Designing an antibody against an isochorismatase-like protein

This site on a bacterial isochorismatase-like domain-containing protein mixes acidic and basic side chains with aromatic and aliphatic ones. A binder, here an antibody Fv, must cover the greasy surfaces while compensating charged groups for the water they lose.

Target sequence: MMHKIGMFDRDSAYSLAGFENSGADFMSEYKSYIHDGKTIIASPHKVYGPEQNDLVLQLRKHRVDQVILAGMSANLCVESHLRELLEMGFEVAVVRDATAAAQIPDGDGYLAALTNFRFIANAVWSTDEAVERLRR

Starting antibody: VH: QVQLQESGGGLVNLGGSMTLSCVASGFIFGLYMMSWVRQTPEKTLELVAAIMAFSLMTYYPDTLKGRVTISRDNAKKTLYLQMSSLNFEDTALYYCARLNGDYDALAYWGQGTTVTVSS VL: DIELTQSPPSLPVSLGDQVSISCRSSQSLLFFDGYNNLHWYLQKPGQSPKLVIYKASNLLSGVPDRFSGSGSGTDFTLKISRVAAEDLGLYFCSQVLQLRVTFGSGTKLEIK

Backbone model:
């Protein structure tokens, strides 16, 4: 689907009204991890990267220098976060089996993203490798 | 040890509905890609549904879209498959499987639960 | 999506024979890391599929060295140099790309 100006509906961009139990809310099976008192929720990013939200501010305030990145879409929002975090001086590993992207007739967004992650990320890990490294 | 145990199969009428369950242990449940794979009476293997790590995305083959749903309950460490509008082609042995990320392959499989659709 | 064409569908053999099973992918499975993401499973009667070879040529622990895998890009082969009784069953090739999982149609390795 082509996204036009309606993607950034002004009323919805200025309000979190109706967020709880909406389609924009966290998946119910993960809410206990989100509301555990230890998880920081950054404001939504505006287009693809974290340039206009508080993610980097939160990372700096907590003295985080190394980031493990997962989510979607791999070739869009995830790659944009990766590139901006690298520009800001973070070390970033991407978890390849915890990211995804769409396939369109012109190409596969996931394969494109994996290629770029290999070129620019500090590491490209499996979930198993990420879990092992976090237990050290 | 990764362990997967399917249940919920049985005899079901044409056009009916059912839910399969897969209880898991030996890993941090919500962090892994998991899937339902079925084996037909002709012994072919086919994907029924898959769910991404963190439940970020689900995938269904086009022929099954609209009548199957994959989901998980992290507190119960249980993966679910909901099927509706069952037809004779849904008769199969249903396996729960988990990705091994180092191999990039479905390396962990349960013993399967059988669904038989009858008229 | 990715299709896997497996042949032959049946392989009647005598114990001690050398056999080959072929798998062809509709698109390249050679990934950015230099590995071919094509896997082989053996399913013995009454059992679930067991992974025997991952990423085209890597044997899982406990798989005898009479098994080998080869190929690159779109064409892959599993070979057994001397078929033993415990090697009989159904063989499947498979690939995983994100959530899209595909299997070959299977090859039954059975006694003549």
């Amino acid at each position: 689907m082509m996204h036009k100006i309606g993607m950034f509906d002004r009323d919805s961009a200025y309000s979190l009204a109706g967020f709880e139990n909406s389609g924009a809310d966290f998946m119910s099976e993960y809410k206990s991890y989100i509301h555990d008192g230890k998880t920081i929720i950054a404001s939504p990013h505006k287009v693809y990267g974290p340039e206009q939200n508080d993610l980097v501010l939160q990372l700096r305030k907590h003295r985080v220098d190394q980031v493990i990145l997962a989510g979607m879409s791999a070739n869009l929002c995830v790659e944009s976060h990766l590139r901006e975090l690298l520009e800001m001086g973070f070390e970033v590993a991407v978890v390849r089996d915890a990211t995804a992207a769409a396939q369109i007739p012109d190409g596969d967004g996931y394969l494109a993203a994996l290629t770029n992650f290999r070129f620019i990320a500090n590491a490209v890990w499996s979930t198993d490798e990420a879990v092992e490294r976090l237990r050290r | 040890q990764v362990q997967l145990q399917e249940s919920g199969g049985g005899l079901v009428n044409l056009g009916g509905s059912m839910t399969l369950s897969c209880v898991a242990s030996g890993f941090i449940f919500g962090l892994y890609m998991m899937s339902w794979v079925r084996q037909t009476p002709e012994k072919t293997l086919e994907l029924v549904a898959a769910i991404m790590a963190f439940s970020l995305m689900t995938y269904y083959p086009d022929t099954l879209k609209g009548r199957v749903t994959i989901s998980r309950d992290n507190a119960k460490k249980t993966l679910y498959l909901q099927m509706s509008s069952l037809n004779f082609e849904d008769t199969a042995l249903y396996y729960c499987a988990r990705l091994n990320g180092d191999y990039d392959a479905l390396a962990y499989w349960g013993q399967g639960t059988t669904v038989t659709v009858s008229s | 999506d990715i299709e896997l064409t497996q042949s032959p569908p049946s392989l009647p053999v005598s114990l001690g024979d050398q056999v080959s099973i072929s798998c062809r992918s509709s698109q390249s499975l050679l990934f950015f890391d230099g590995y071919n993401n094509l896997h082989w499973y053996l399913q013995k009667p009454g059992q679930s599929p067991k992974l025997v070879i991952y990423k085209a040529s890597n044997l899982l622990s406990g798989v005898p060295d009479r098994f080998s895998g080869s190929g690159s890009g779109t064409d892959f082969t599993l070979k057994i140099s001397r078929v033993a009784a415990e090697d009989l069953g159904l063989y499947f090739c498979s690939q995983v790309l994100q959530l899209r999982v595909t299997f070959g149609s299977g090859t039954k390795l059975e006694i003549k």

All structures and changes in binding described here are computed predictions, not measurements. Numbering runs sequentially along each chain, and antibody residues are labelled heavy or light.

Round 1. What do heavy Ser55Thr, Gly101Lys and Asp102Gly together do to the starting design's predicted binding?

Result: Predicted binding becomes far weaker, and the starting design stays. Originally, the backbone of heavy Gly101 in CDR-H3 hydrogen-bonds to target Arg96 and Asp128, while heavy Ser55 and Asp102 bond to target Glu29 and Ser126, respectively. The variant cannot be placed reliably, so crowding by lysine is only a possible explanation.

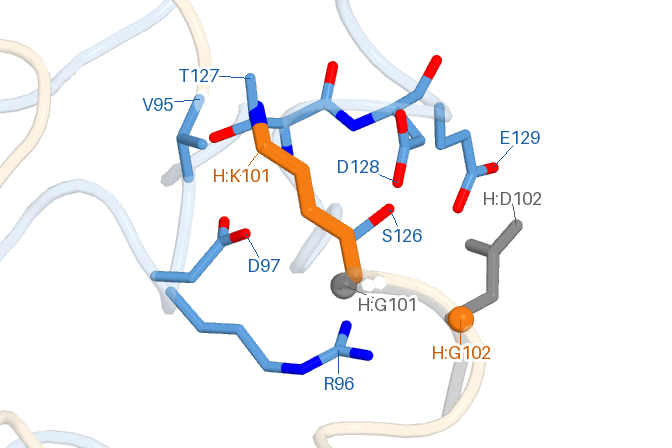
Heavy Gly101Lys and Asp102Gly are overlaid on the earlier pose near target Arg96, Ser126 and Asp128, with old side chains gray, new ones orange and target residues blue. The close-ups each come from a single predicted structure, whose polar contacts are dashed; the text follows the consensus of the predictions, so the two can differ.

Round 2. Do heavy Tyr32Phe, heavy Leu56Ile and light Tyr35Asn leave predicted affinity unchanged?

Result: No, predicted affinity increases, and all three carry forward. Heavy Phe32 in CDR-H1 still rests against target Thr127 and Asp128 but loses the hydrogen bond to the latter. Heavy Ile56 in CDR-H2 keeps target Gly71 and adds Met72, while light position 35 makes no lasting contact either way. Extra hydrophobic packing may help, though no substitution is tested alone.

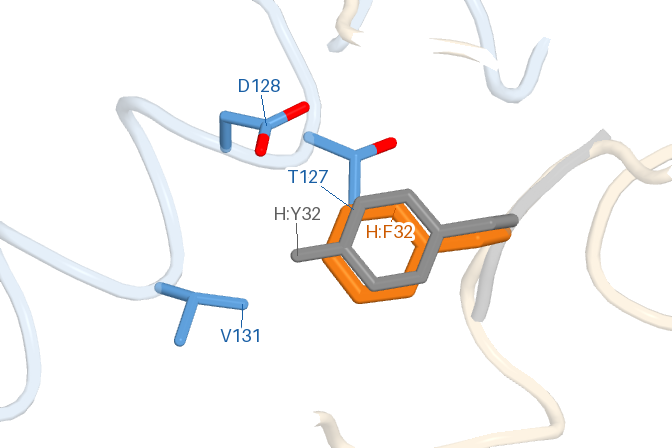
Heavy Tyr32Phe is shown beside target Thr127, Asp128 and Val131.

Round 3. Is the light Phe32Tyr variant expected to keep, gain or lose binding?

Result: It is expected to gain binding, and becomes the best design so far. In CDR-L1, phenylalanine touches target Leu111, Leu114 and Thr115. Tyrosine instead lies against target Arg96, Leu114, Arg118 and Val124, with a backbone hydrogen bond to Arg118. A ring with a polar tip plausibly suits this mixture of arginines and aliphatic residues.

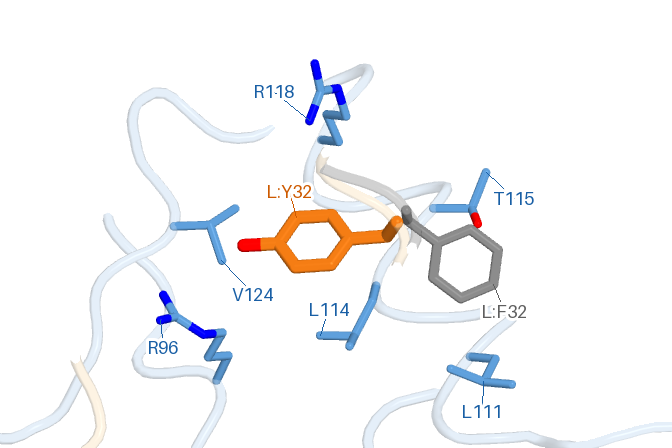
Light Phe32Tyr appears among target Arg96, Leu114, Arg118 and Val124.

Round 4. Would heavy Ser55Asn be preferred over the best design so far?

Result: No, predicted binding is about the same, so serine stays. Both residues hydrogen-bond to target Glu29 from CDR-H2. Asparagine adds contact with target Met27 and Tyr30, including a hydrogen bond to the latter, but heavy Phe54 loses target Ala98. The gains and loss may cancel.

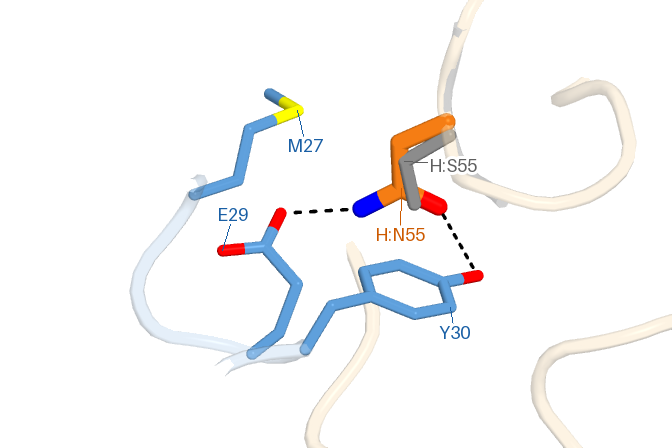
Heavy Ser55Asn is shown with target Met27, Glu29 and Tyr30.

Round 5. True or false: a variant with heavy Gly101Val, heavy Asp102Glu and light Arg100Thr would outperform the best design so far?

Result: False, it is predicted to bind far worse and is dropped. The substitutions alter the CDR-H3 residues bonded to target Arg96, Asp128 and Ser126, and remove the CDR-L3 arginine bonded to target Gln103. Branched valine may not fit where glycine does, but no trustworthy structure emerges to show this.

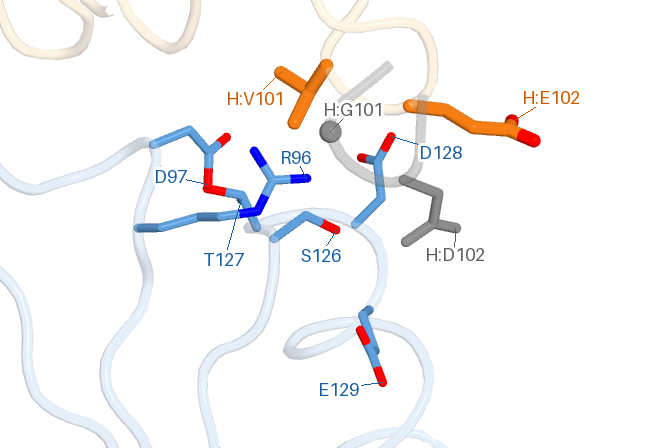
Heavy Gly101Val and Asp102Glu appear near target Arg96, Ser126 and Asp128.

Round 6. True or false: heavy Ser55Asn, Asn100Arg and Gly101His together would favor binding?

Result: False, they strongly disfavor predicted binding and are discarded. The variant's placement is uncertain. Since heavy Ser55Asn is neutral alone, suspicion falls on CDR-H3, where arginine replaces an asparagine that only grazes target Asp128, and histidine adds a ring where the backbone approaches the target closely.

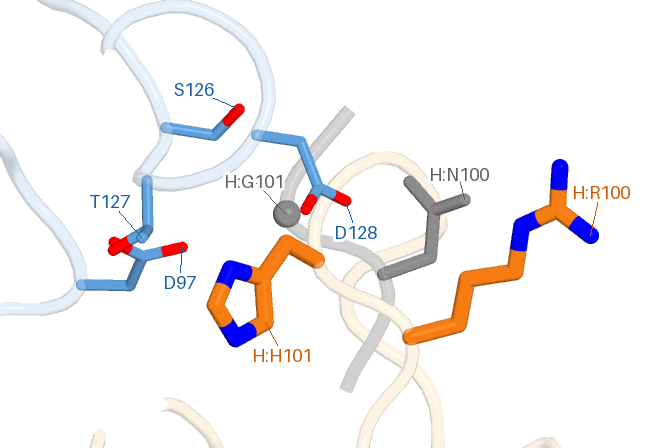
Heavy Gly101His and Asn100Arg are shown near target Asp97, Thr127 and Asp128.

Round 7. What consequence does light Gln98Tyr have for binding?

Result: Modelled binding becomes weaker, so glutamine stays. In CDR-L3, it contacts target Ala100 and Tyr110 and hydrogen-bonds to the backbone of target Ala101. Tyrosine keeps only the Tyr110 contact, suggesting that its rigid ring fits poorly beside this target loop.

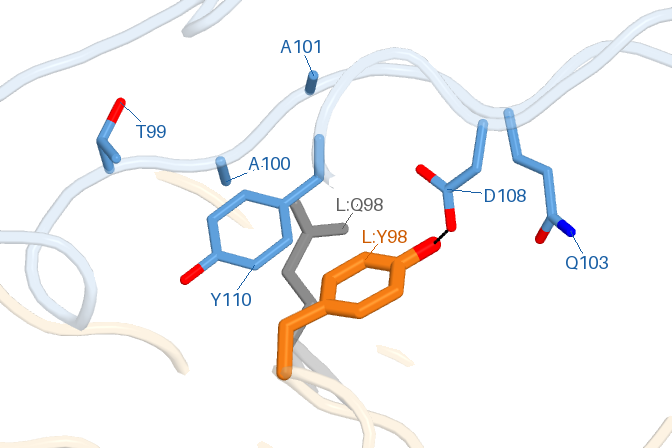
Light Gln98Tyr appears beside target Ala100, Ala101 and Tyr110.

Round 8. Does heavy Leu99His leave affinity intact?

Result: Yes, predicted affinity is essentially intact, but without a gain leucine stays. Both side chains touch target Asp97 from CDR-H3, and histidine adds a hydrogen bond to it. That bond may merely repay the cost of stripping water from two polar groups.

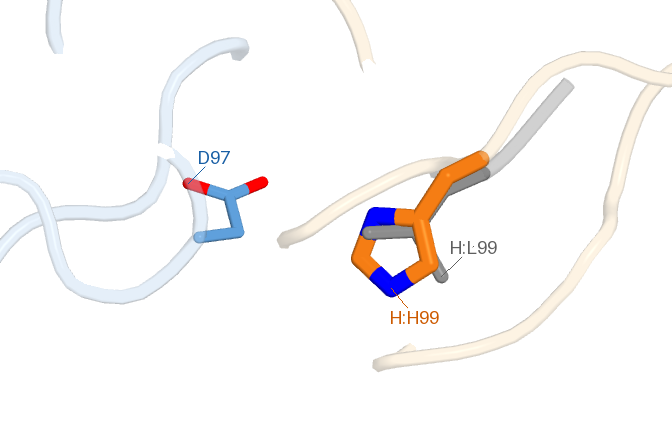
Heavy Leu99His is shown beside target Asp97.

Round 9. Is a variant with heavy Gly30Asp, Phe32Leu and Ile56Thr expected to keep, gain or lose binding?

Result: A large loss is expected, and none is kept. Heavy Asp30 trades a backbone hydrogen bond to target Tyr30 for a bond to target Tyr33. Heavy Leu32 no longer reaches target Asp128, and heavy Thr56 leaves target Gly71 and Met72 for Met27. The bonds from heavy Ser55 to target Glu29 and light Arg100 to target Gln103 also vanish, so the damage appears widespread.

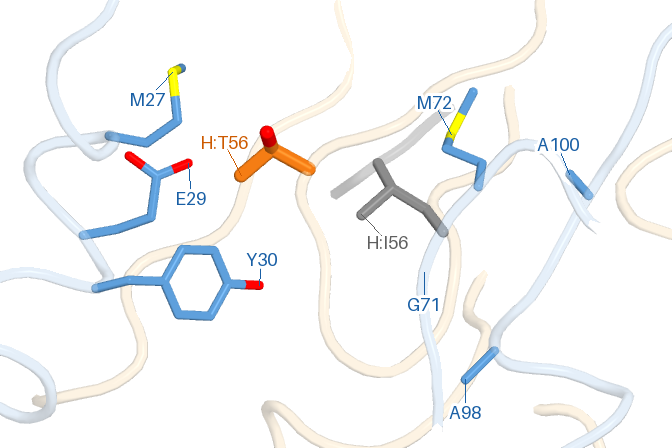
Heavy Ile56Thr appears with target Met27, Gly71 and Met72.

Round 10. Would a variant with heavy Phe54Ser, heavy Asp102Leu and light Arg100Ser be preferred?

Result: No, the best design so far is predicted to bind far better and stays. The substitutions remove a ring lying against target Tyr30 and Ala98, plus side chains bonded to target Ser126 and Gln103. Any of these losses could matter, and the variant yields no dependable structure.

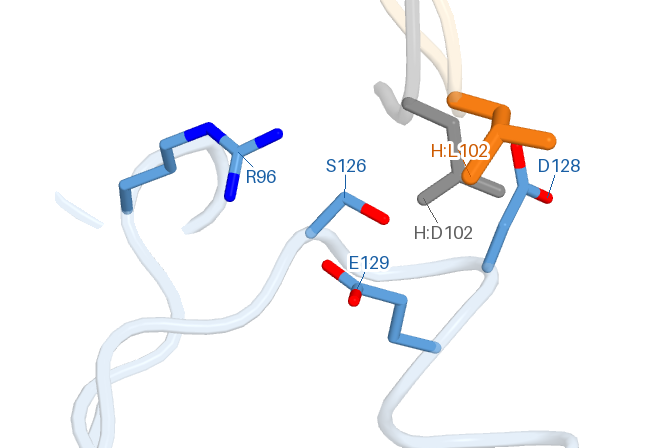
Heavy Asp102Leu is shown near target Ser126, Asp128 and Glu129.

Round 11. True or false: a variant with heavy Phe32Tyr, light Gln98Val and light Leu99Ile would outperform the best design so far?

Result: True, it is predicted to bind better, and all three carry forward. Heavy Tyr32 regains its hydrogen bond to target Asp128. Light Val98 gives up target Ala100 and Ala101 but keeps Tyr110 and adds Asp97, so glutamine's hydrogen bond is dispensable here. Light position 99 has no stable contact before or after. Elsewhere, heavy Met52 and Ile56 gain packing, and heavy Asp102 loses both its bond to target Ser126 and its unfavorable closeness to target Glu129. The credit cannot be divided.

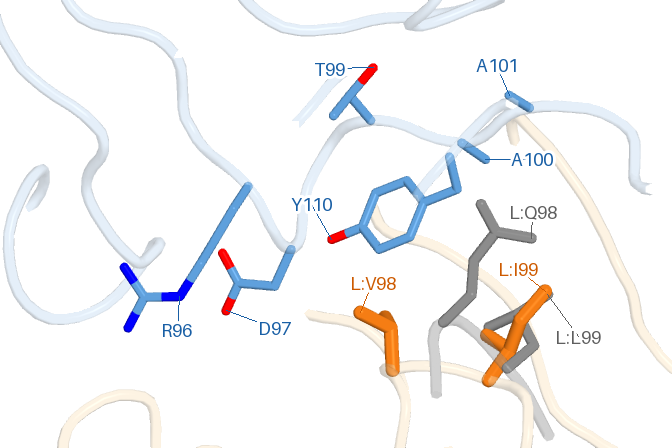
Light Gln98Val and Leu99Ile appear near target Asp97, Ala100 and Tyr110.

Round 12. True or false: heavy Gly30Met, heavy Phe54Leu and light Arg100Lys together would favor binding?

Result: False, they disfavor predicted binding and are dropped. Heavy Met30 touches target Tyr33, but both heavy positions lose their backbone hydrogen bonds to target Tyr30, which leucine only brushes. Light Arg100 by now forms a salt bridge with target Asp108, and lysine fails to keep it, suggesting that reach and shape matter alongside charge.

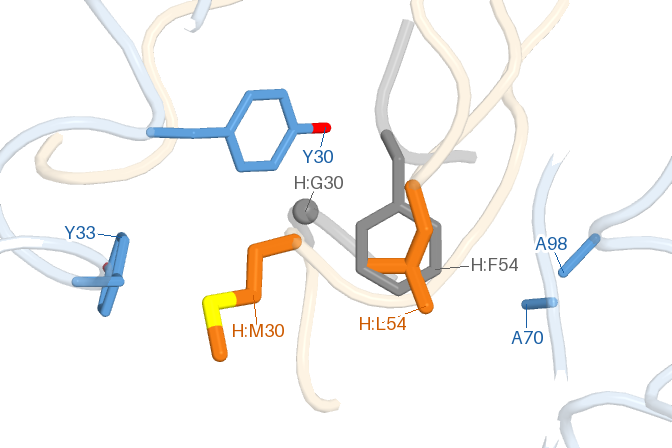
Heavy Phe54Leu and Gly30Met are shown with target Tyr30, Tyr33 and Ala98.

Round 13. What consequence does heavy Asp104Ala have for binding?

Result: Computed binding becomes far weaker, so aspartate stays. Its salt bridge from CDR-H3 to target Arg96 disappears, and alanine offers no lasting contact. Heavy Gly101 also loses its bond to target Asp128, and light Tyr32 loses some packing. Heavy Asp102 pairs with target Arg96 instead, but sits near the like-charged target Asp128, apparently a poor replacement.

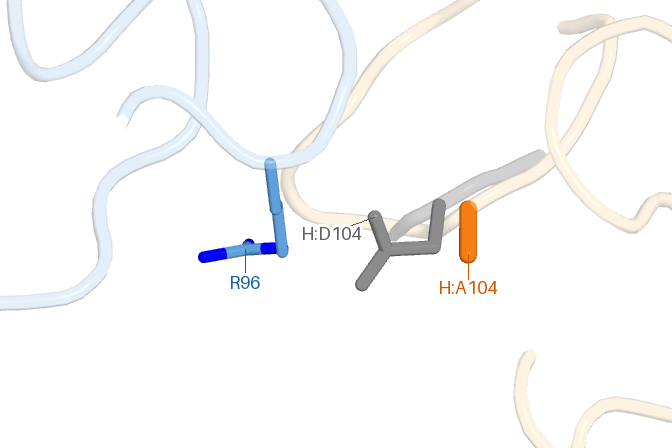
Heavy Asp104Ala appears beside target Arg96.

Round 14. Do heavy Gly101Leu, light Tyr32Asn and light Asp33Asn leave affinity intact?

Result: No, predicted affinity drops sharply, and none is kept. No reliable complex is obtained. Light Asp33 only skims target Arg118, so likelier causes are added bulk at heavy position 101 and loss of the light Tyr32 ring from its broad patch around target Leu114.

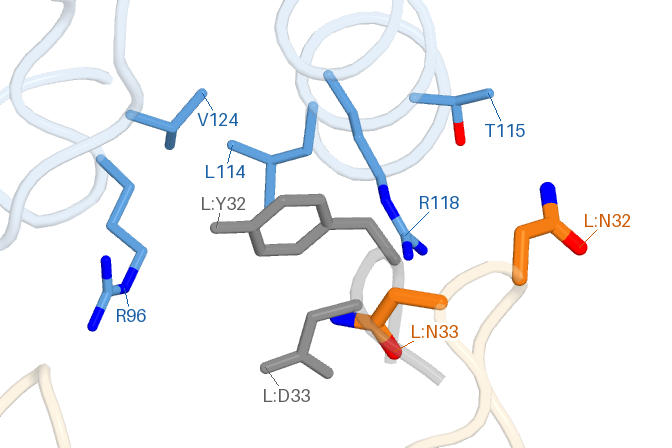
Light Tyr32Asn and Asp33Asn are overlaid on the earlier pose near target Arg96, Leu114 and Arg118.

Round 15. Is a variant with heavy Ser55Gly, light Tyr32Phe and light Asp33Gly expected to keep, gain or lose binding?

Result: It is expected to lose binding and is set aside. Heavy Gly55 lacks serine's hydrogen bond to target Glu29, and light Gly33 makes no steady contact. Light Phe32 touches target Arg118 and Phe119 but loses Arg96, Leu114, Val124 and the backbone bond. This agrees with round 3, although the glycines may contribute.

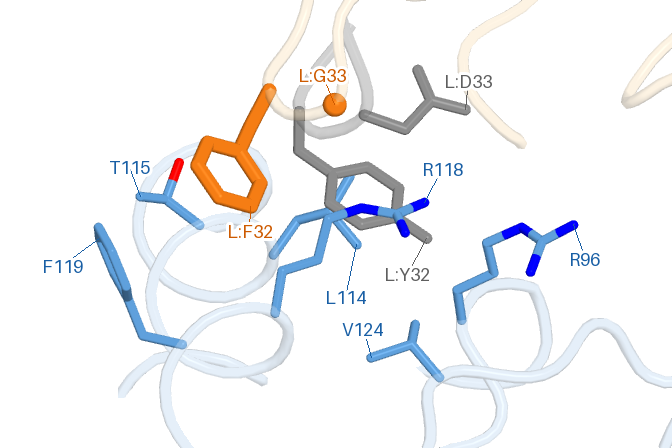
Light Tyr32Phe and Asp33Gly appear near target Leu114, Arg118 and Phe119.

Round 16. Would heavy Tyr32His be preferred over the best design so far?

Result: No, tyrosine is predicted to bind better and stays. Histidine still contacts target Thr127 and Asp128 but loses the hydrogen bond to the latter, perhaps because it is shorter. Light Tyr32 also loses its contact with target Arg96 and its bond to target Arg118. New heavy-chain contacts elsewhere apparently do not compensate.

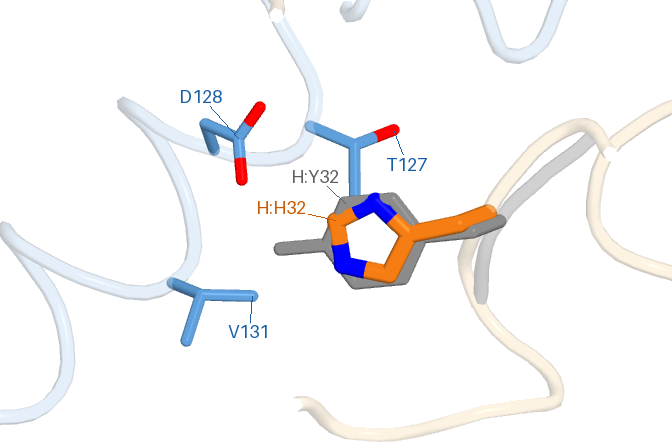
Heavy Tyr32His is shown beside target Thr127, Asp128 and Val131.

The best design overall comes from round 11. It carries heavy Leu56Ile and light Phe32Tyr, Tyr35Asn, Gln98Val and Leu99Ile, with heavy Tyr32 restored. It is predicted to bind far better than the start, with moderate confidence in the modelled interface.

Final antibody: VH: QVQLQESGGGLVNLGGSMTLSCVASGFIFGLYMMSWVRQTPEKTLELVAAIMAFSIMTYYPDTLKGRVTISRDNAKKTLYLQMSSLNFEDTALYYCARLNGDYDALAYWGQGTTVTVSS VL: DIELTQSPPSLPVSLGDQVSISCRSSQSLLFYDGNNNLHWYLQKPGQSPKLVIYKASNLLSGVPDRFSGSGSGTDFTLKISRVAAEDLGLYFCSQVLVIRVTFGSGTKLEIK

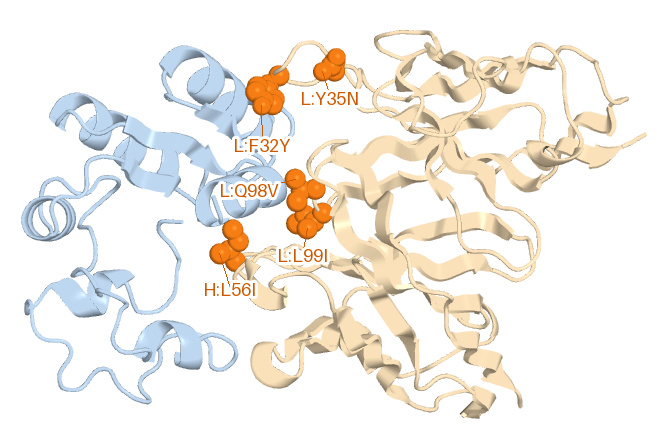
The final complex shows the target in pale blue, the antibody in pale orange and side chains that differ from the start as orange spheres.

The predictions favor a binder organized around target Arg96 and Asp128. Single substitutions give the clearest support to three residues: acidic heavy Asp104 paired with target Arg96, heavy Tyr32 reaching target Asp128, and light Tyr32 covering the patch around target Leu114 and Arg118. Heavy Arg98 also pairs with target Asp128, though it is never varied. Glycine appears preferred at heavy position 101, since every variant replacing it fares far worse, albeit always with other substitutions.

Combined substitutions more tentatively favor aromatic heavy Phe54 against target Tyr30, hydrophobic heavy Ile56 against target Met72, compact light Val98 beside target Tyr110, and light Arg100 opposite target Asp108. The predictions argue against bulk at heavy position 101, removing the charge at heavy 104, histidine at heavy 32 and tyrosine at light 98. An extra hydrogen bond alone, as at heavy positions 55 and 99, need not improve predicted binding.